# Editing a nanobody against an Elysia gamma-glutamylcyclotransferase family protein

The target was a gamma-glutamylcyclotransferase family protein from Elysia.

Target sequence: MSHDKDQHYVFVYGTLKTGQPNHYYLTEDFSTGKATLLGTGETMHAFPLVVATVNNLPFLLPVEGKGENVQGEIYEIDDQKLYWLDDFESHPSWYKREIIEIRLMDGTLKVEGQVMTKGDVCQCWVYFLPGYKPEMLALKMLKSYASLSPDHLPYNTNEEMTSLEDT

Starting nanobody, numbered sequentially along the chain: QVQLVESGGGLVQPGGSLRLSCVDSRSILGLYIMNWYRQAPGKERELVAALLKSGTTNYADSVKGRFTISRDNAKNTVYLQMRDLKPEDTAVYYCNLPSAIPGLGNPWGQGTQVTVSS

Predicted structure:
Amino acid sequence: MSHDKDQHYVFVYGTLKTGQPNHYYLTEDFSTGKATLLGTGETMHAFPLVVATVNNLPFLLPVEGKGENVQGEIYEIDDQKLYWLDDFESHPSWYKREIIEIRLMDGTLKVEGQVMTKGDVCQCWVYFLPGYKPEMLALKMLKSYASLSPDHLPYNTNEEMTSLEDT
Amino acid sequence: QVQLVESGGGLVQPGGSLRLSCVDSRSILGLYIMNWYRQAPGKERELVAALLKSGTTNYADSVKGRFTISRDNAKNTVYLQMRDLKPEDTAVYYCNLPSAIPGLGNPWGQGTQVTVSS
């Protein structure tokens, strides 16, 4: 197998989703490469999705079996967008991306000539926070993130995080 | 808190040149993506040039071949070299750091005014 080196699939669960604060950078900024929304999906295995830090950031923690089957969006992206996302997410020093299985919930996608639809499983890049502090596992675990939510305060950039390792 | 300070704007005749500077108070410019944007009166802010961490550059079609983004890490400065300026380049120019890390580089500064007229 190989992904065509010009095409990758990424699953976004946080501020890059449609309607969320950083979405512009994913789909509307020409400098970042190309991204095409293919549909919505959820993680095949449960993972903790928590909102933490003074900025109310969403983090997906690499603790399989805890939390929820997390919902998000699947994008087809080019190499330029993948490298841009790595810089944007400060990979690998902060977020680290891994390939995981995503069950398609809506939309269609075409992988090496094969059409996939609702219920099918595809492999996507996802950005995890591997250096999380154990206290984050005591936070409310979400199935889906939105900046405006009764479960937490909104995403904000007015506060400064104390360090990349801080939660 | 990271603060970005733009400078180097001014009044210039068509065909002229200006070099804009973006200085970062925390000396972190080499670690992040740096974009230049502009906003003309009554228009939306638009991306003009981008400099990725790798050194890759991208430009809006309207400025390709005329504008060059660059970085001098020793001076903690990102530049936008503008040549062959046209009246439609008249705008306030801003630098900005797109990042998932809030507070490291996403406050918009005051910008620097560029006016191109005879």
């Amino acid at each position: 197998m190989s992904h065509d080196k010009d095409q990758h699939y990424v699953f976004v669960y946080g501020t890059l989703k449609t309607g969320q604060p950083n979405h512009y950078y994913l789909t509307e900024d020409f400098s970042t490469g190309k991204a095409t929304l293919l549909g919505t999906g959820e993680t095949m295995h449960a993972f903790p999705l928590v909102v933490a830090t003074v900025n109310n950031l969403p983090f997906l923690l690499p603790v399989e079996g805890k939390g929820e089957n997390v919902q998000g969006e699947i994008y087809e992206i080019d190499d330029q967008k993948l490298y841009w996302l790595d810089d944007f997410e400060s990979h690998p020093s902060w977020y680290k991306r891994e390939i995981i299985e995503i069950r398609l919930m809506d939309g269609t996608l075409k992988v090496e000539g094969q059409v996939m639809t609702k219920g099918d499983v595809c492999q996507c890049w996802v950005y995890f926070l591997p250096g999380y502090k154990p206290e984050m596992l005591a936070l409310k675990m979400l199935k889906s993130y939105a900046s405006l939510s009764p479960d937490h305060l909104p995403y904000n950039t007015n506060e400064e995080m104390t360090s990349l390792e801080d939660t | 808190q990271v603060q970005l300070v733009e400078s180097g704007g001014g009044l210039v005749q068509p065909g002229g040149s200006l070099r804009l500077s973006c200085v970062d108070s925390r000396s972190i410019l080499g670690l992040y993506i740096m974009n230049w944007y502009r906003q003309a009166p009554g228009k939306e802010r638009e991306l003009v040039a981008a400099l990725l961490k790798s050194g890759t550059t991208n430009y809006a079609d309207s400025v390709k071949g005329r504008f060059t983004i660059s970085r001098d890490n020793a001076k903690n400065t990102v530049y936008l070299q503008m040549r062959d300026l046209k009246p439609e380049d008249t705008a306030v120019y801003y630098c900005n750091l797109p990042s998932a890390i809030p507070g490291l580089g996403n406050p918009w500064g005051q910008g620097t005014q560029v006016t191109v007229s005879s």

Every structure and binding outcome here was computed, and none was measured.

## 1. S54M+I101N+P102N

The S54M+I101N+P102N mutant ranked lower than the starting design. In the binder's CDR3 loop, Ile101 had rested on target Trp94, and Pro102 on target Asn55, Leu57 and Thr157, while Ser54 in CDR2 had no stable partner. Polar asparagines may have suited those packing sites poorly, but the mutant could not be placed reliably.

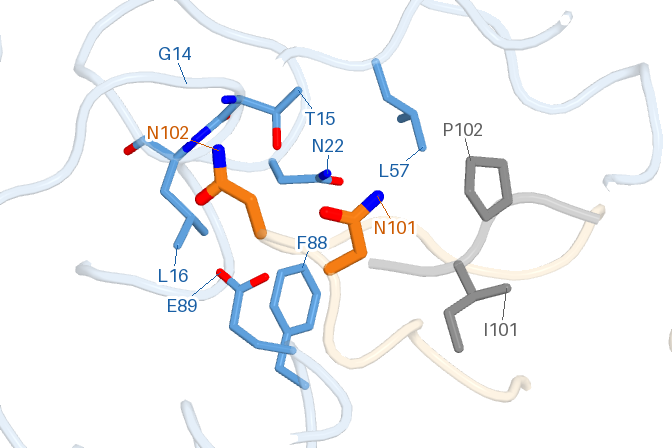
I101N and P102N overlaid on the earlier pose near target Leu57 and Phe88, with old side chains gray, new ones orange and target residues blue. Each close-up shows one of several predicted models, with close polar atoms joined by dashes; the description keeps to bonds found in a majority of the models.

## 2. Y32I+S54F+P98A

Y32I+S54F+P98A was expected to reduce affinity. Binder Pro98 in CDR3 had leaned on target Tyr25, whereas Tyr32 in CDR1 only grazed target Ser90. Alanine perhaps offered the Tyr25 ring too little surface, though the uncertain pose left all three edits suspect.

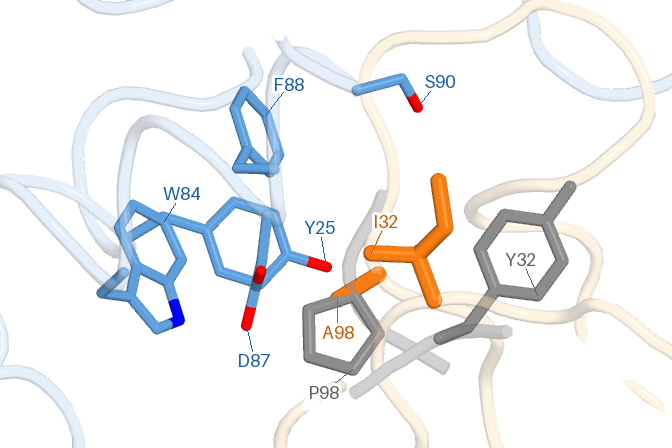
P98A and Y32I with target Tyr25, Phe88 and Ser90.

## 3. A100G+P102R

With A100G+P102R, the design ranked lower. Binder Ala100 had touched target Phe88 and Glu89 and shared a backbone hydrogen bond with Phe88. No dependable pose emerged; glycine may have loosened CDR3, or a long, charged arginine may not have fitted in proline's place.

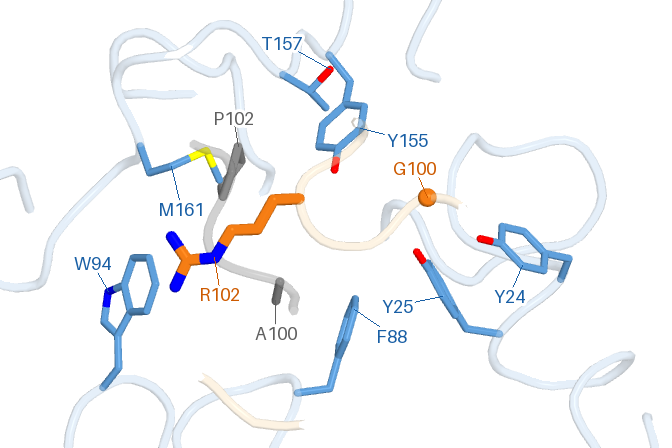
A100G and P102R near target Phe88, Trp94 and Thr157.

## 4. S54N+P98W

S54N+P98W ranked below the start. Binder Pro98 had sat against target Tyr25, so the much larger tryptophan plausibly crowded that spot. The new contacts were too uncertain to confirm this.

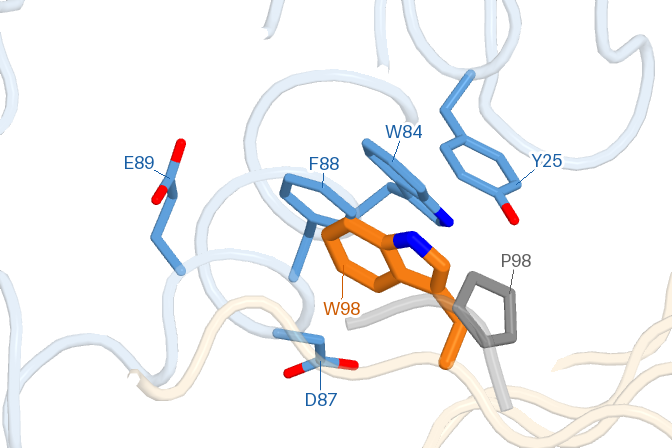
P98W overlaid on the earlier pose beside target Tyr25, Trp84 and Phe88.

## 5. N35R+I101V+P102D

Predicted affinity fell with N35R+I101V+P102D. The edits shortened the side chain on target Trp94, put an acid where proline had met target Leu57, and added a charge at binder position 35, which had lacked a regular contact. Burying charge is costly, but without a reliable pose that explanation remained a guess.

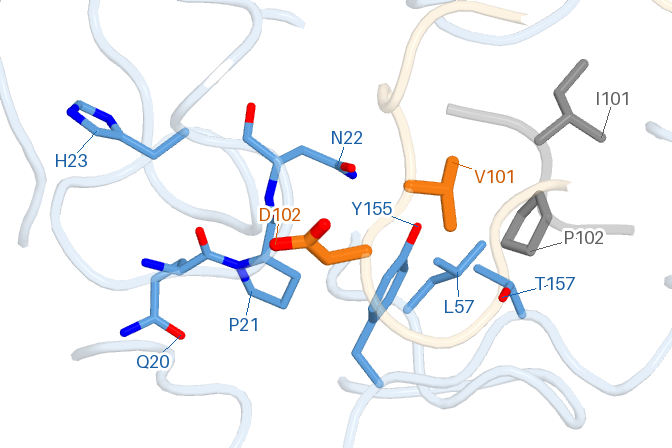
I101V and P102D overlaid on the earlier pose near target Asn22, Leu57 and Thr157.

## 6. I33L+S99N

The I33L+S99N mutant ranked lower. Binder Ile33 in CDR1 had fitted against target Trp84 and Asp87, while binder Ser99 only brushed target Phe88. Leucine branches differently from isoleucine, so shape may have mattered, though the placement was unresolved and Asn99 could also have been responsible.

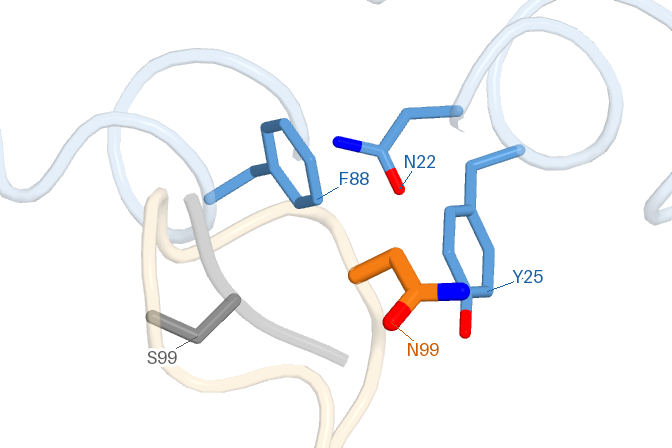
S99N overlaid on the earlier pose with target Asn22, Tyr25 and Phe88.

## 7. A100P+P102R

A100P+P102R was expected to reduce affinity. Proline restricts the backbone and has no amide hydrogen, which could have disturbed the bond between binder position 100 and target Phe88. However, this mutant shared Arg102 with mutant 3, and neither settled convincingly on the target.

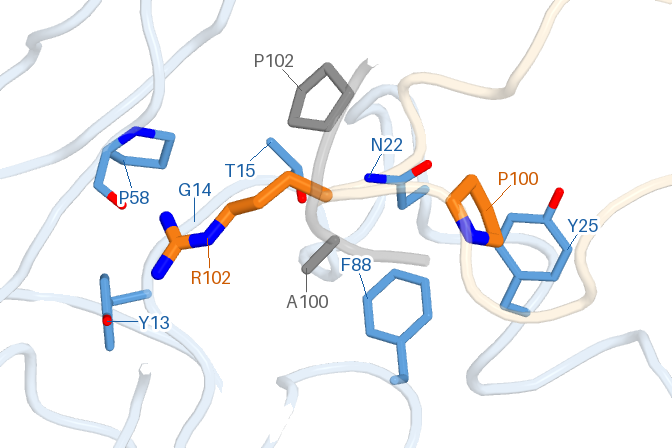
A100P and P102R overlaid on the earlier pose near target Asn22, Tyr25 and Phe88.

## 8. I28L+M34S+A100G

I28L+M34S+A100G left the ranking essentially unchanged, so the start remained the best design so far. Binder Gly100 kept the backbone bond to target Phe88 but gave up alanine's packing. New hydrogen bonds, from binder Lys53 to target Ser90 and binder Gly103 to target Asn55, may have compensated. Binder positions 28 and 34 had no lasting contact before or after. This tolerance of glycine made Arg102 the likelier problem in mutant 3.

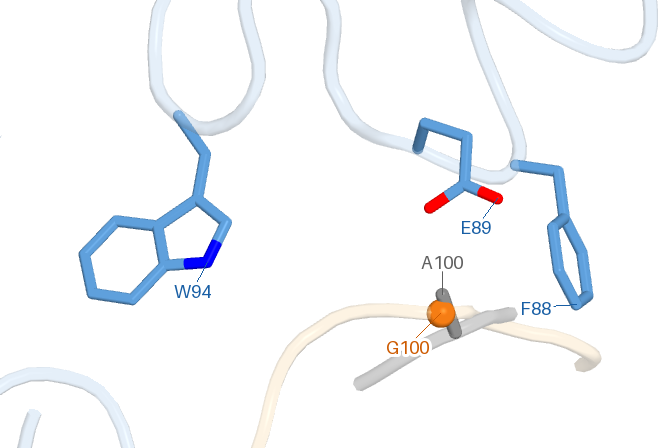
A100G beside target Phe88, Glu89 and Trp94.

## 9. G105S

G105S ranked higher and was carried forward. Binder Gly105 in CDR3 had made no persistent contact, whereas serine reached target Tyr25. Elsewhere, binder Ala60 let go of target Phe30. The gain belonged to this single edit, and may have come from the added packing or a less flexible loop.

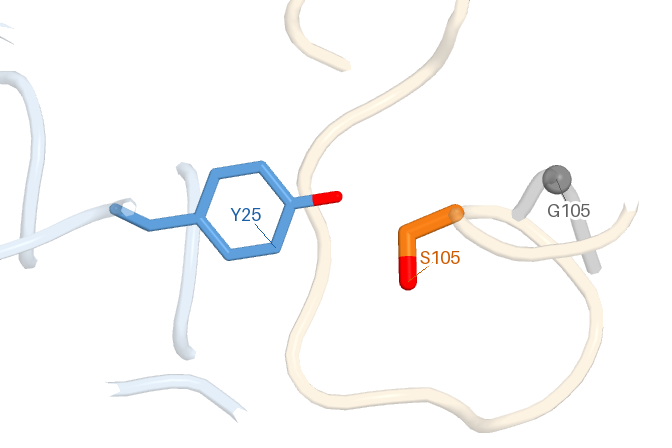
G105S beside target Tyr25, with the old binder overlaid on the new pose.

## 10. N58P

N58P ranked far lower than the best design so far. Binder Asn58 in CDR2 had lain against target Ser31 and hydrogen-bonded to target Gln80. Proline lacks that side-chain amide, and the mutant had no trustworthy pose, suggesting that this version of the binder relied on those contacts.

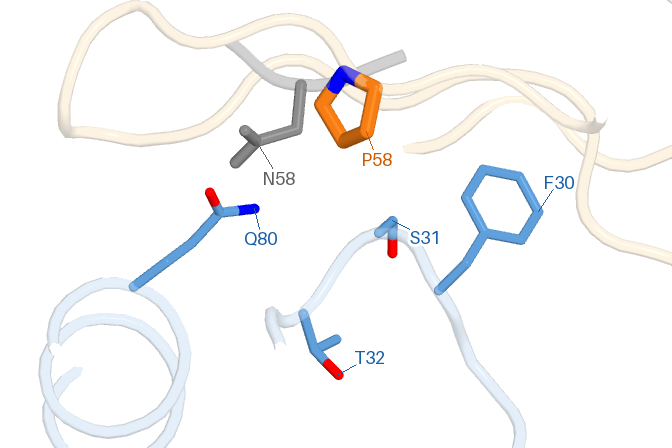
N58P with target Phe30, Ser31, Thr32 and Gln80.

## 11. N58P+P98L+S99T

N58P+P98L+S99T was expected to enhance affinity greatly, and became the best design so far. The binder shifted on the target. Its Leu98 kept proline's contacts with target Tyr25 and Phe88 and also reached Trp84, an aromatic patch well suited to a hydrophobic side chain. Binder Thr99 only skimmed the surface, and Pro58 did little more than graze target Ser31, Thr32 and Gln80.

In the binder's framework, Tyr37 now met target Tyr25 and hydrogen-bonded to Asp29, while binder Pro102 left target Asn55 and Thr157. The new pose apparently made Asn58 dispensable. Leu98 was a plausible driver, but no mutant isolated it.

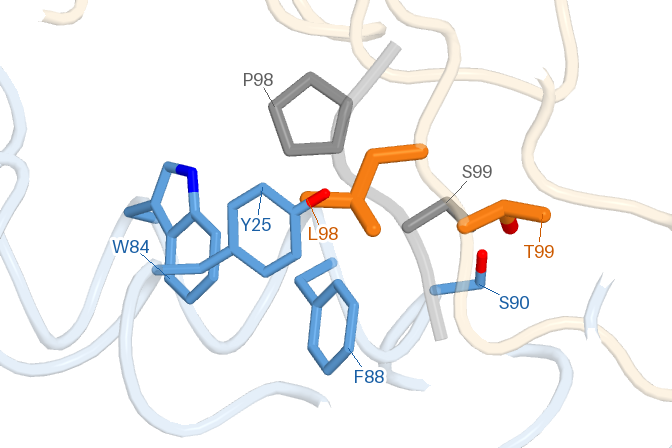
P98L and S99T with target Tyr25, Trp84, Phe88 and Ser90.

## 12. M34S+I101L

Adding M34S+I101L moved the design higher, and both edits were kept. Binder Leu101 stayed on target Trp94 but dropped isoleucine's contact with Ser90, and binder position 34 still had no stable partner. The backbones of binder Leu47 and Ala60 gained hydrogen bonds to target Ser31, and binder Gln1 reached target Asn158. Meanwhile, CDR3 lost contacts with target Phe59, Glu89 and Tyr95. This mixed exchange did not clearly explain the gain.

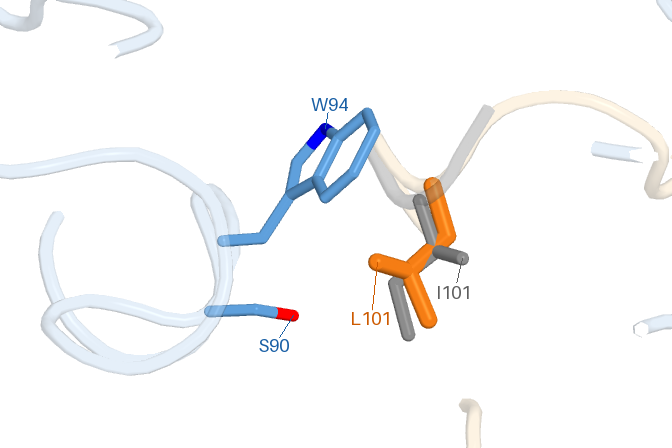
I101L beside target Ser90 and Trp94.

## 13. Y32N+I33N+T56I

Predicted affinity dropped sharply with Y32N+I33N+T56I. Binder Ile33 had covered target Trp84, Asp87 and Phe88, binder Thr56 had rested on target Tyr83, and binder Tyr32 was hardly engaged. Putting polar Asn33 against aromatic rings seemed the likeliest cost, although the new arrangement was unclear.

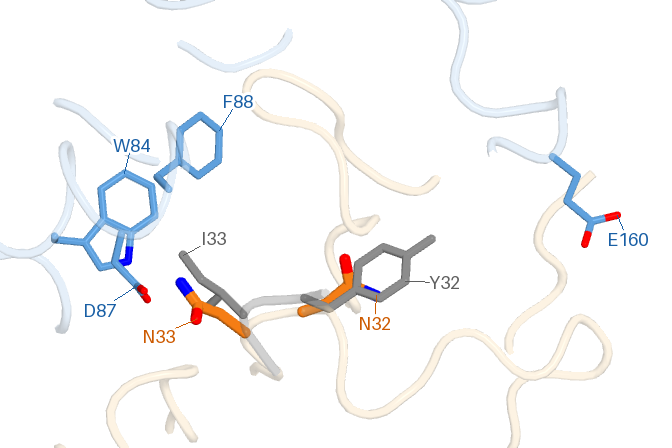
Y32N and I33N with target Trp84, Asp87, Phe88 and Glu160.

## 14. P58L+L98G+L104A

The P58L+L98G+L104A mutant ranked much lower. Glycine removed the binder side chain that had spanned target Tyr25 and Phe88, and no reliable pose remained. That loss probably mattered most, since binder Pro58 had made only glancing contacts and binder Leu104 had bonded to target Asn55 through its backbone.

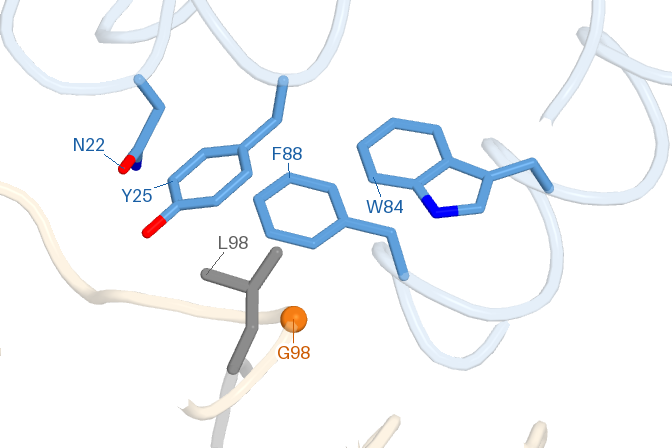
L98G overlaid on the earlier pose near target Tyr25, Trp84 and Phe88.

## 15. P58Y+L98A

P58Y+L98A was expected to reduce affinity substantially. Binder Ala98 still touched target Tyr25 and Phe88, and binder Tyr58 settled against target Thr32 and Gln80. Despite some added CDR3 packing, framework residues Gln1, Tyr37 and Arg45 lost contacts with target Asn158, Tyr25 and Tyr24, respectively. Alanine may have underfilled the aromatic patch, or the bulky tyrosine may have nudged the framework away.

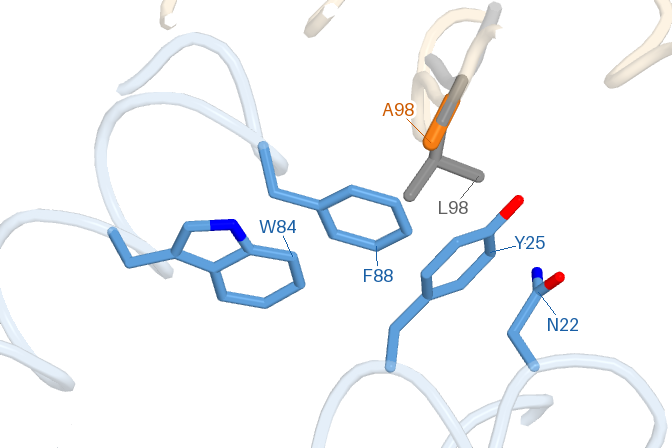
L98A with target Asn22, Tyr25, Trp84 and Phe88.

## 16. N106S

N106S lowered the ranking. Binder Asn106 in CDR3 had nestled against target Thr157, with a hydrogen bond joining their backbones, whereas serine only brushed target Tyr155 and Thr157. Binder Leu47 also lost its bond to target Ser31, and binder Ser105 its contact with target Asn158. The longer asparagine apparently helped hold the loop in position.

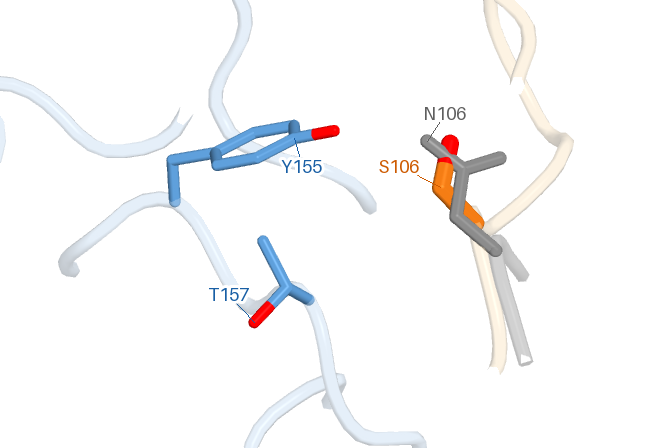
N106S beside target Tyr155 and Thr157.

## 17. L52V+K53V

L52V+K53V ranked far below the best design so far. In CDR2, binder Leu52 had lain across target Tyr83, Trp84 and Asp87, while binder Lys53 hydrogen-bonded to target Asp87 and Ser90. Valine is shorter than either and has no polar side-chain group, so it plausibly loosened the hold on this helix, though the mutant's pose was uncertain.

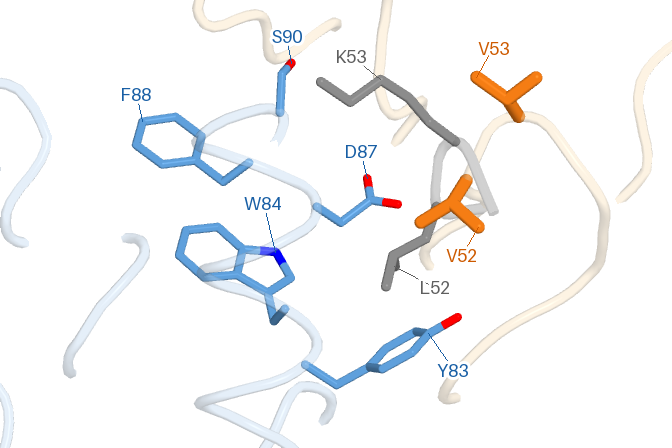
L52V and K53V overlaid on the earlier pose near target Tyr83, Trp84, Asp87 and Ser90.

## What this target wants from a binder

The best design overall was mutant 12, which carried M34S+N58P+P98L+S99T+I101L+G105S and ranked far higher than the start, with a confidently predicted interface.

Final sequence: QVQLVESGGGLVQPGGSLRLSCVDSRSILGLYISNWYRQAPGKERELVAALLKSGTTPYADSVKGRFTISRDNAKNTVYLQMRDLKPEDTAVYYCNLLTALPGLSNPWGQGTQVTVSS

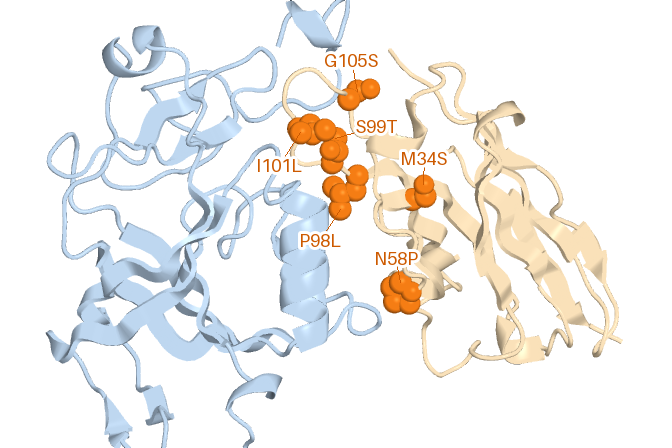
The whole final complex, with the target pale blue, the binder pale orange and side chains that differ from the start as orange spheres.

The predictions favored medium-sized hydrophobic side chains on the target's aromatic residues: binder Leu98 on Tyr25 and Phe88, Ile33 on Trp84 and Phe88, Leu52 on Tyr83 and Trp84, and Leu101 and Pro102 on Trp94. These preferences were inferred from combined edits.

Around that core, they favored hydrogen-bonding or charged partners: binder Lys53 for target Asp87 and Ser90, Tyr37 for Asp29, and Arg26 for a salt bridge with Glu160. Single edits supported binder Asn106 against target Thr157, and binder Ser105, which ended up beside target Asn158 and Glu160.

The modelled results argued against very small or very bulky residues at binder position 98, charged or polar replacements at 102, asparagine at 33, and shortening 52 and 53 together. Proline at 58 ranked far lower when added alone, and was favored only in the company of Leu98 and Thr99.